# Side-chain changes in a minibinder against a Flavobacterium Mop domain protein

The starting design is a 64-residue minibinder that meets its target, a Mop domain-containing protein from Flavobacterium, through strands, loops and a helix.

Target sequence: MNVLQGIITEIKSHEGLSLVKVKANDFVFSSIVLDTPETAGYLKLDNVVKIIFKETEVIISTALNPNISIQNQLLCRVESIKKGVILSQVTLMAGKQTIESIITTNACEQLALHENDNVMALIKTNEVSLSAHD

Starting binder sequence: RIIRIVRVEIEYDEKLGFYFLRARLAYRLGGEDRLFDIALNVFVKSKEDAEKAAERYRKRFSAR

Backbone model:
């Protein structure tokens, strides 16, 4: 899994769900959690949390300003590509940190991904988890 | 609104060395029940703690 660290900056809760915004350096993440401030003590403004998401849930767009409903959009640079037969691992520089994406090798080839390309990393809000900082 | 939790799954991440949870919810939207998959905020080192957490989530909407 990818792990970043951030600070909770917004919480909007309704009927057992919360939409949480977390600032991590130059990025703002959005996460939908099955918790509210009443059910989970970690849901407080200014709390430090880990931001966690699977490599397989990181979508790559070569369009750098995609008009798409996916809320987590990170401008990245391709650092490296490890192509397998079916799956490829793409390492992305997100500011000074790296995140990994696992996509099909077919998708990697259709996008013509190369090292040093600028891309947009896309992650759905329901695929982002928050963990209390230990 | 969330009607019930249909399933809670426990997965293990070998790279980071922890168990984590995912849930499938029955969610009512526009007068229809929809399935919605969500990552849960549980990250634990032992499978026992993961099972305890999964059971807490499974009960969360069962007493309605």
């Amino acid at each position: 899994m990818n792990v970043l660290q951030g600070i909770i900056t917004e919480i909007k809760s309704h009927e057992g769900l919360s939409l949480v915004k977390v600032k991590a350096n130059d990025f703002v993440f959005s996460s939908i959690v099955l918790d509210t401030p009443e059910t989970a003590g970690y849901l407080k403004l200014d709390n430090v949390v880990k931001i966690i998401f699977k490599e397989t849930e990181v979508i790559i767009s070569t369009a750098l300003n995609p008009n798409i409903s996916i809320q987590n959009q990170l401008l990245c640079r391709v650092e490296s590509i490890k192509k397998g037969v079916i799956l490829s691992q793409v390492t992305l520089m997100a500011g000074k940190q790296t995140i990994e994406s696992i996509i099909t090798t077919n998708a990697c080839e259709q996008l013509a991904l190369h090292e040093n390309d600028n891309v947009m990393a896309l992650i759905k809000t329901n695929e982002v988890s928050l963990s209390a900082h230990d | 609104r969330i009607i019930r939790i249909v399933r809670v799954e426990i997965e293990y991440d070998e790279k980071l060395g922890f168990y984590f949870l995912r849930a499938r919810l029955a969610y009512r939207l526009g007068g229809e029940d929809r399935l919605f998959d969500i990552a849960l905020n549980v990250f634990v080192k032992s499978k026992e703690d993961a099972e305890k957490a999964a059971e807490r989530y499974r009960k969360r909407f069962s007493a309605r």

The binder's third strand and the following loop form backbone hydrogen bonds with target Asn126 and Ser129. Hydrophobic side chains gather around target Leu34 and Met1, and charged ones pair with target Asp35, Lys54, Glu100 and Glu127.

All structures and shifts in binding come from computational predictions of the interface, not from measurement. Each step alters the current lead, the best design so far, and is compared with it. Residues belong to the binder unless marked as the target's.

## Aspartate 13 to isoleucine

This change is predicted to impair binding severely and is dropped. Asp13, on the first strand, rests against target Met1 and hydrogen-bonds to its backbone. Isoleucine's side chain cannot make that bond, which may explain the loss, but the variant cannot be placed reliably enough to read its contacts.

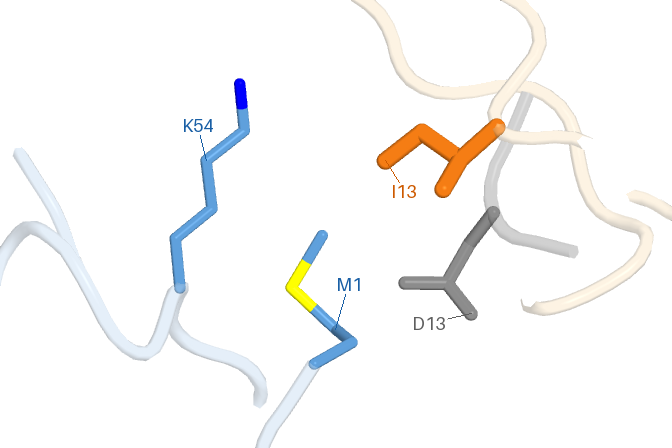
Aspartate 13 to isoleucine near target Met1 and Lys54, with the old side chain gray, the new one orange and target residues blue. These views use one predicted model apiece and draw its polar contacts as dashes; the text counts only contacts that most of the models share.

## Phenylalanine 20 to tyrosine, isoleucine 38 to methionine, asparagine 41 to serine

The modelled interaction gets much stronger, and this design becomes the current lead. On the third strand, Ile38 touches target Ile32 and Val33; the longer, flexible methionine also reaches target Leu17 and Leu34, plausibly filling this hydrophobic patch better. In the loop, Ser41 keeps asparagine's hydrogen bond to the target Leu130 backbone but gives up target Val33 and Tyr42. Tyr20, on the second strand, stays against target Met1. No single change can take the credit.

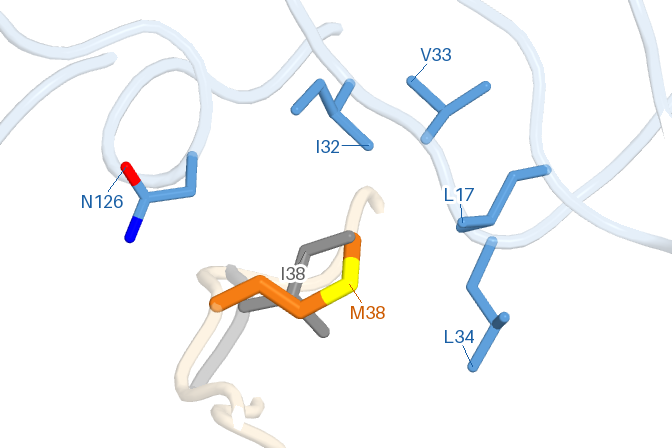
Isoleucine 38 to methionine among target Leu17, Ile32, Val33 and Leu34.

## Tyrosine 20 to phenylalanine, aspartate 37 to alanine

Predicted binding holds about level, so the lead stands. Phe20 lies against target Met1 and Lys54. Ala37 keeps the third strand's hydrogen bond to target Asn126, which uses the binder's backbone. Neither the tyrosine hydroxyl nor the aspartate charge appears essential.

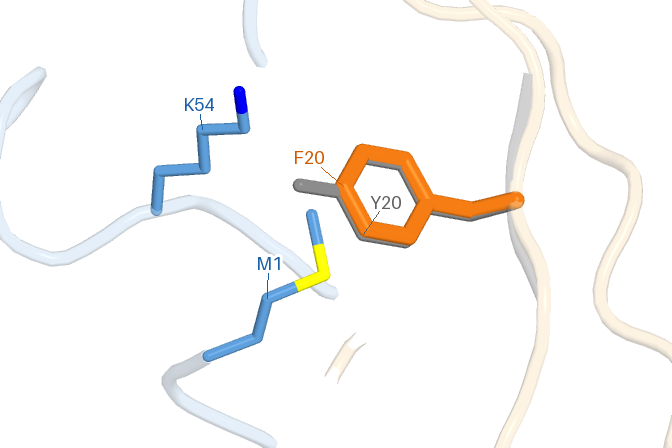
Tyrosine 20 to phenylalanine beside target Met1 and Lys54.

## Isoleucine 2 to valine

Valine is predicted to improve binding and is carried forward. This loop residue shifts from target Leu17 to target Glu15, while neighboring Ile3 settles against target Leu17 and Leu34. Lys15 also regains a salt bridge to target Glu100. The smaller side chain may let the binder's N-terminus seat better.

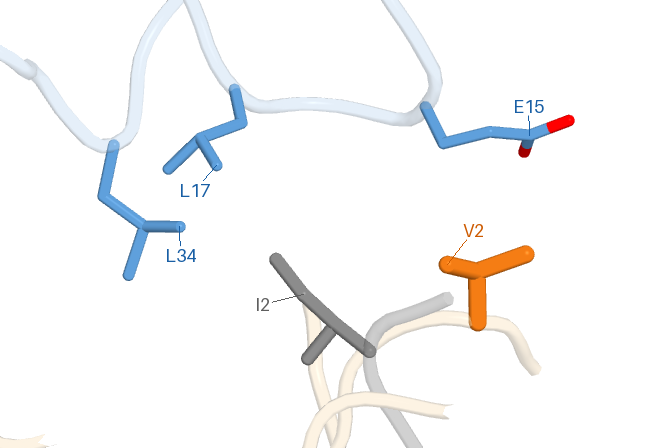
Isoleucine 2 to valine near target Glu15, Leu17 and Leu34.

## Leucine 40 to isoleucine, arginine 60 to asparagine

Together these weaken the modelled interaction, and neither is kept. Leu40, in the loop, nestles against target Leu34 and bonds through its backbone to target Ser129; isoleucine only grazes them. From the helix, Arg60 hydrogen-bonds to the target Leu34 backbone, pairs with target Asp35 and touches target Thr39. Short, neutral asparagine keeps none of this. Either loss could be responsible.

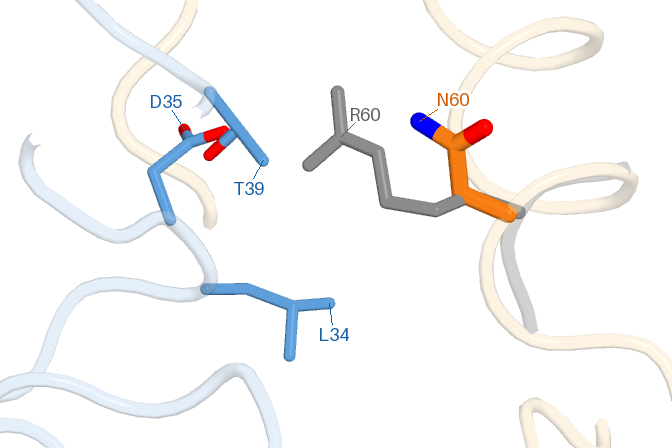
Arginine 60 to asparagine opposite target Leu34, Asp35 and Thr39.

## Valine 2 to threonine, leucine 40 to isoleucine, serine 41 to lysine

Predicted binding falls sharply, and the set is discarded. Thr2 gains a hydrogen bond to target Glu15. Ile40, however, again loses the bond to target Ser129, and Lys41 loses serine's bond to target Leu130. Phe43 also leaves target Ile52, suggesting that the loop fits poorly with branched Ile40 and long Lys41.

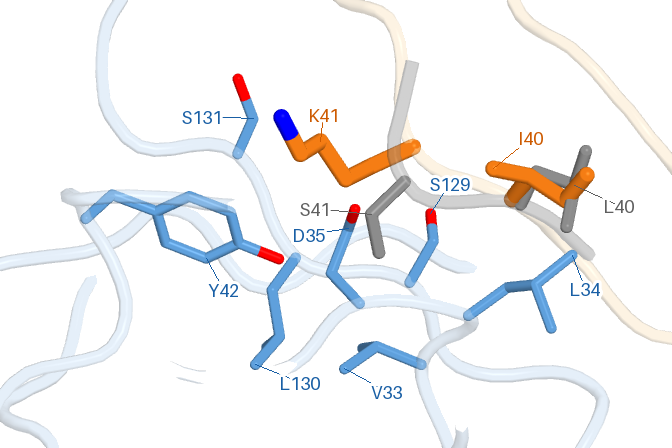
Leucine 40 to isoleucine and serine 41 to lysine near target Leu34, Ser129 and Leu130.

## Isoleucine 5 to leucine

The modelled interaction is essentially unchanged, and Ile5 stays. Isoleucine touches target Leu34 from the first strand, whereas leucine makes no lasting contact, so this contact seems peripheral.

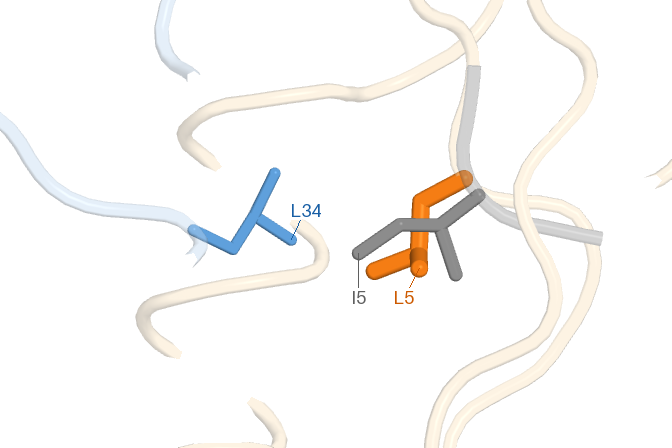
Isoleucine 5 to leucine near target Leu34.

## Isoleucine 3 to asparagine, alanine 39 to histidine

A large predicted loss of binding rules out this pair. Polar Asn3 abandons the first strand's hydrophobic contacts with target Leu17 and Leu34, and Met38 also loses target Leu17. On the third strand, His39 keeps alanine's backbone bond to target Asn126, adds a hydrogen bond to target Glu127 and touches target Lys54. Lost packing may outweigh these gains, or histidine's bulk may itself be costly.

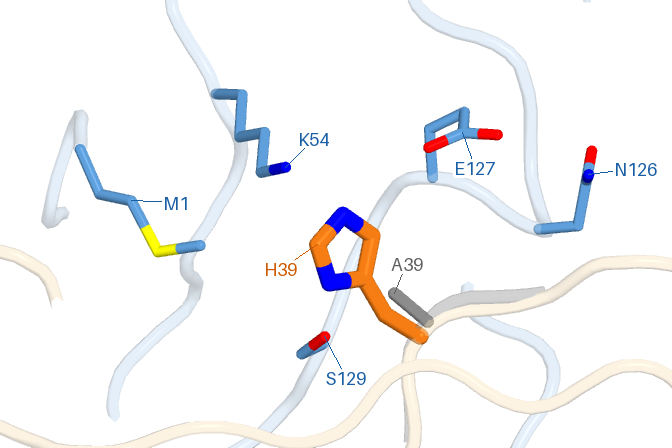
Alanine 39 to histidine near target Lys54, Asn126 and Glu127.

## Lysine 15 to histidine, leucine 25 to phenylalanine

The modelled interaction becomes far weaker, and the lead is retained. Histidine, shorter and mostly uncharged, loses the loop's salt bridge to target Glu100. On the second strand, Phe25 only brushes target Leu34, which leucine packs against. Arg22 also parts from target Glu127, and Phe36 and Asp37 from target Asn126, suggesting a wider disturbance.

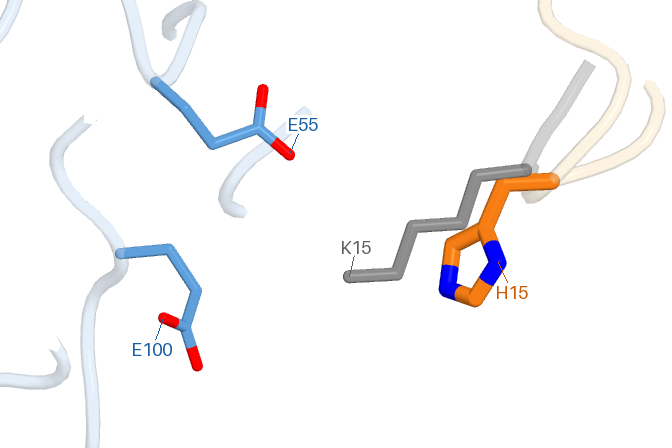
Lysine 15 to histidine near target Glu55 and Glu100.

## Leucine 25 to tyrosine, phenylalanine 36 to tyrosine

These changes are predicted to impair binding greatly and are set aside. Tyr25 still meets target Leu34, but Tyr36, on the third strand, loses phenylalanine's contact with target Asn126. Met38 leaves target Leu17, and the Lys15 bridge to target Glu100 breaks. The larger, more polar side chains may fit badly, though their effects cannot be separated.

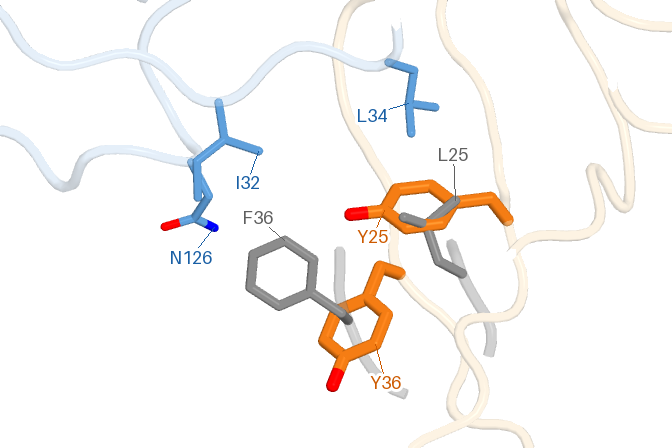
Leucine 25 to tyrosine and phenylalanine 36 to tyrosine near target Ile32, Leu34 and Asn126.

## Leucine 25 to isoleucine

Isoleucine makes little difference to predicted binding, so leucine remains. Ile25 hardly reaches target Leu34, which suggests that close contact from this position is dispensable, at least with an aliphatic residue of the same size.

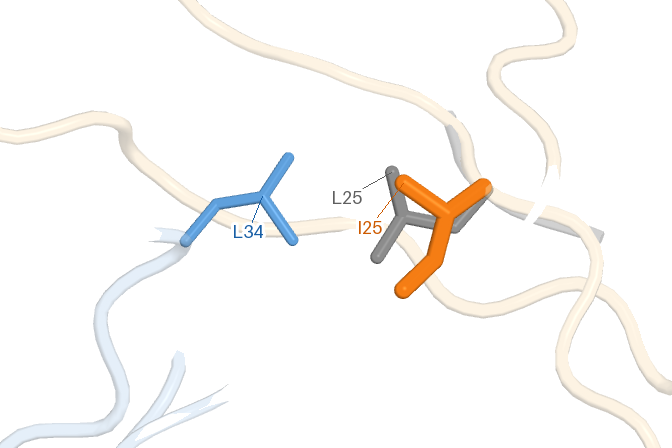
Leucine 25 to isoleucine beside target Leu34.

## Valine 2 to tyrosine, aspartate 13 to phenylalanine, arginine 22 to aspartate

This combination makes the modelled interaction much weaker and is not adopted. Tyr2 stays against target Glu15. On the second strand, Asp22 turns arginine's like-charge approach to target Lys54 into a salt bridge, but forfeits the bridge to target Glu127. Phe13 touches target Met1 without bonding to its backbone. That echoes the earlier isoleucine at this position, although any of these changes could contribute.

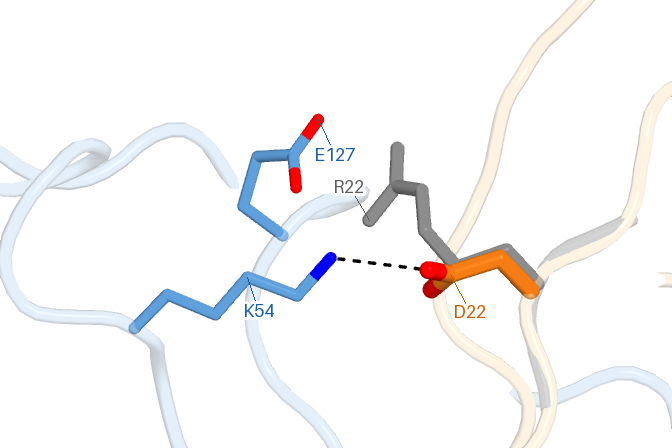
Arginine 22 to aspartate near target Lys54 and Glu127.

## Glutamate 11 to glycine, phenylalanine 18 to arginine

Predicted binding improves, making this the current lead. Glu11, on the first strand, no longer holds its original bridge to target Lys54, and glycine makes no stable contact either. Arg18, on the second strand, gives up phenylalanine's packing against target Met1, while Asp13 picks up contact there. The contacts do not readily explain the gain.

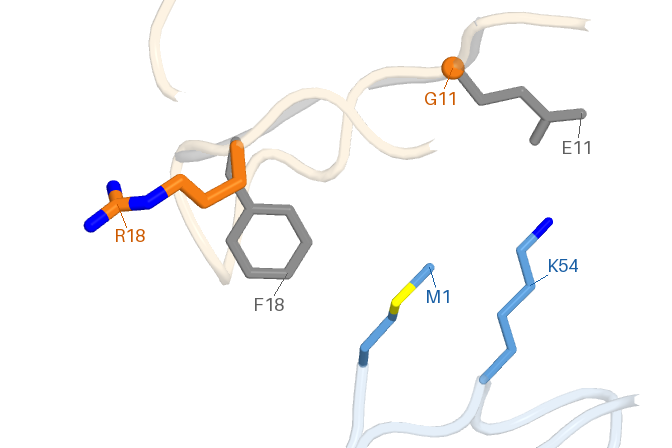
Glutamate 11 to glycine and phenylalanine 18 to arginine near target Met1 and Lys54.

## Tyrosine 20 to histidine, leucine 25 to methionine

The modelled interaction gets weaker, and both changes are dropped. In the current lead, Tyr20 lies against target Met1 and Lys54 and hydrogen-bonds to the latter; histidine keeps only target Met1. Met25 preserves contact with target Leu34, but Lys15 loses target Glu100. Since phenylalanine seemed tolerated at position 20, ring size and hydrophobicity may matter more than the hydrogen bond.

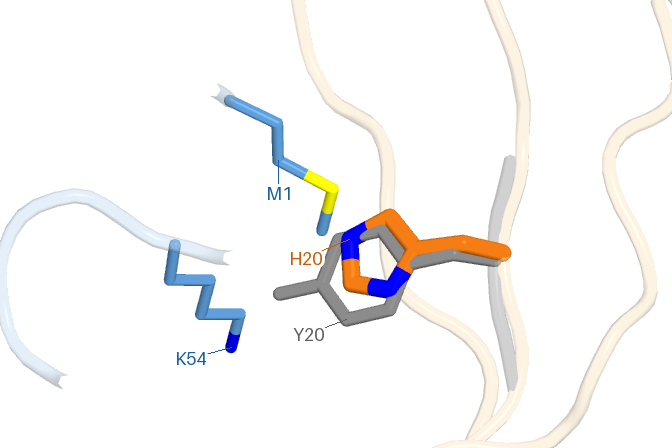
Tyrosine 20 to histidine beside target Met1 and Lys54.

## Serine 41 to phenylalanine

On its own, this change is predicted to impair binding heavily, so serine stays. The ring touches target Tyr42, Leu130, Ser131 and Ala132 but cannot hydrogen-bond to the target Leu130 backbone. Phe43 also loses target Ser129 and Ser131. As with lysine, a large side chain here appears to cost the bond and unsettle its neighbor.

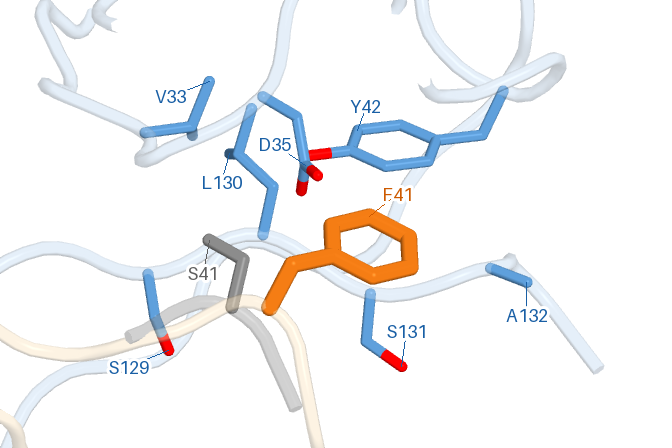
Serine 41 to phenylalanine among target Tyr42, Leu130, Ser131 and Ala132.

## Arginine 56 to aspartate

Reversing this charge leaves predicted binding about the same, and arginine is retained. Arg56, on the helix, only skims target Asp35, and aspartate makes no persistent contact. Arg60 loses target Thr39 and its bond to target Leu34, so those contacts may matter less than its salt bridge.

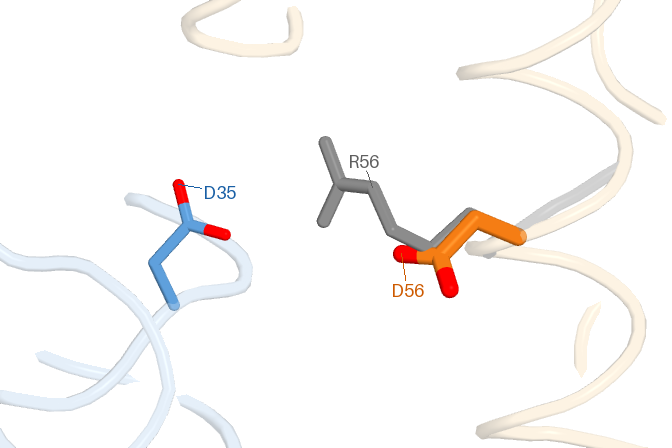
Arginine 56 to aspartate near target Asp35.

## The resulting design

The best design overall carries isoleucine 2 to valine, glutamate 11 to glycine, phenylalanine 18 to arginine, phenylalanine 20 to tyrosine, isoleucine 38 to methionine and asparagine 41 to serine. Its interface is modelled with confidence, and its predicted binding is far stronger than the starting design's.

Final binder sequence: RVIRIVRVEIGYDEKLGRYYLRARLAYRLGGEDRLFDMALSVFVKSKEDAEKAAERYRKRFSAR

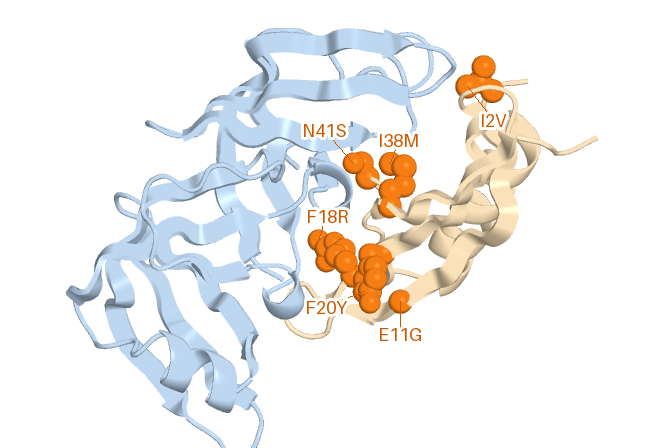
The final complex, with the target pale blue, the binder pale orange and side chains that differ from the start as orange spheres.

## What the target wants from a binder

The predictions favor hydrophobic cover over target Leu17, Ile32, Val33 and Leu34, supplied by Ile3, Met38 and Leu40, with valine preferred to isoleucine at position 2. They also favor intact backbone bonds from positions 37, 39 and 40 to target Asn126 and Ser129, flanked by Phe36 and Phe43.

Short polar side chains appear to suit the target's exposed backbone: Asp13 at target Met1 and Ser41 at target Leu130. Position 20 seems to take tyrosine or phenylalanine. Long positive side chains at 15, 22 and 60 complement target Glu100, Glu127 and Asp35, although none is tested alone. Positions 5, 37 and 56 tolerate the changes tried.

The clearest things to avoid are a hydrophobic residue at 13 and bulk at 41. Aromatics at 25, isoleucine at 40, asparagine at 3 and histidine at 39 are suspect, but appear only alongside other changes. Extra contacts do not ensure better predicted binding when they come at the expense of existing hydrogen bonds or packing.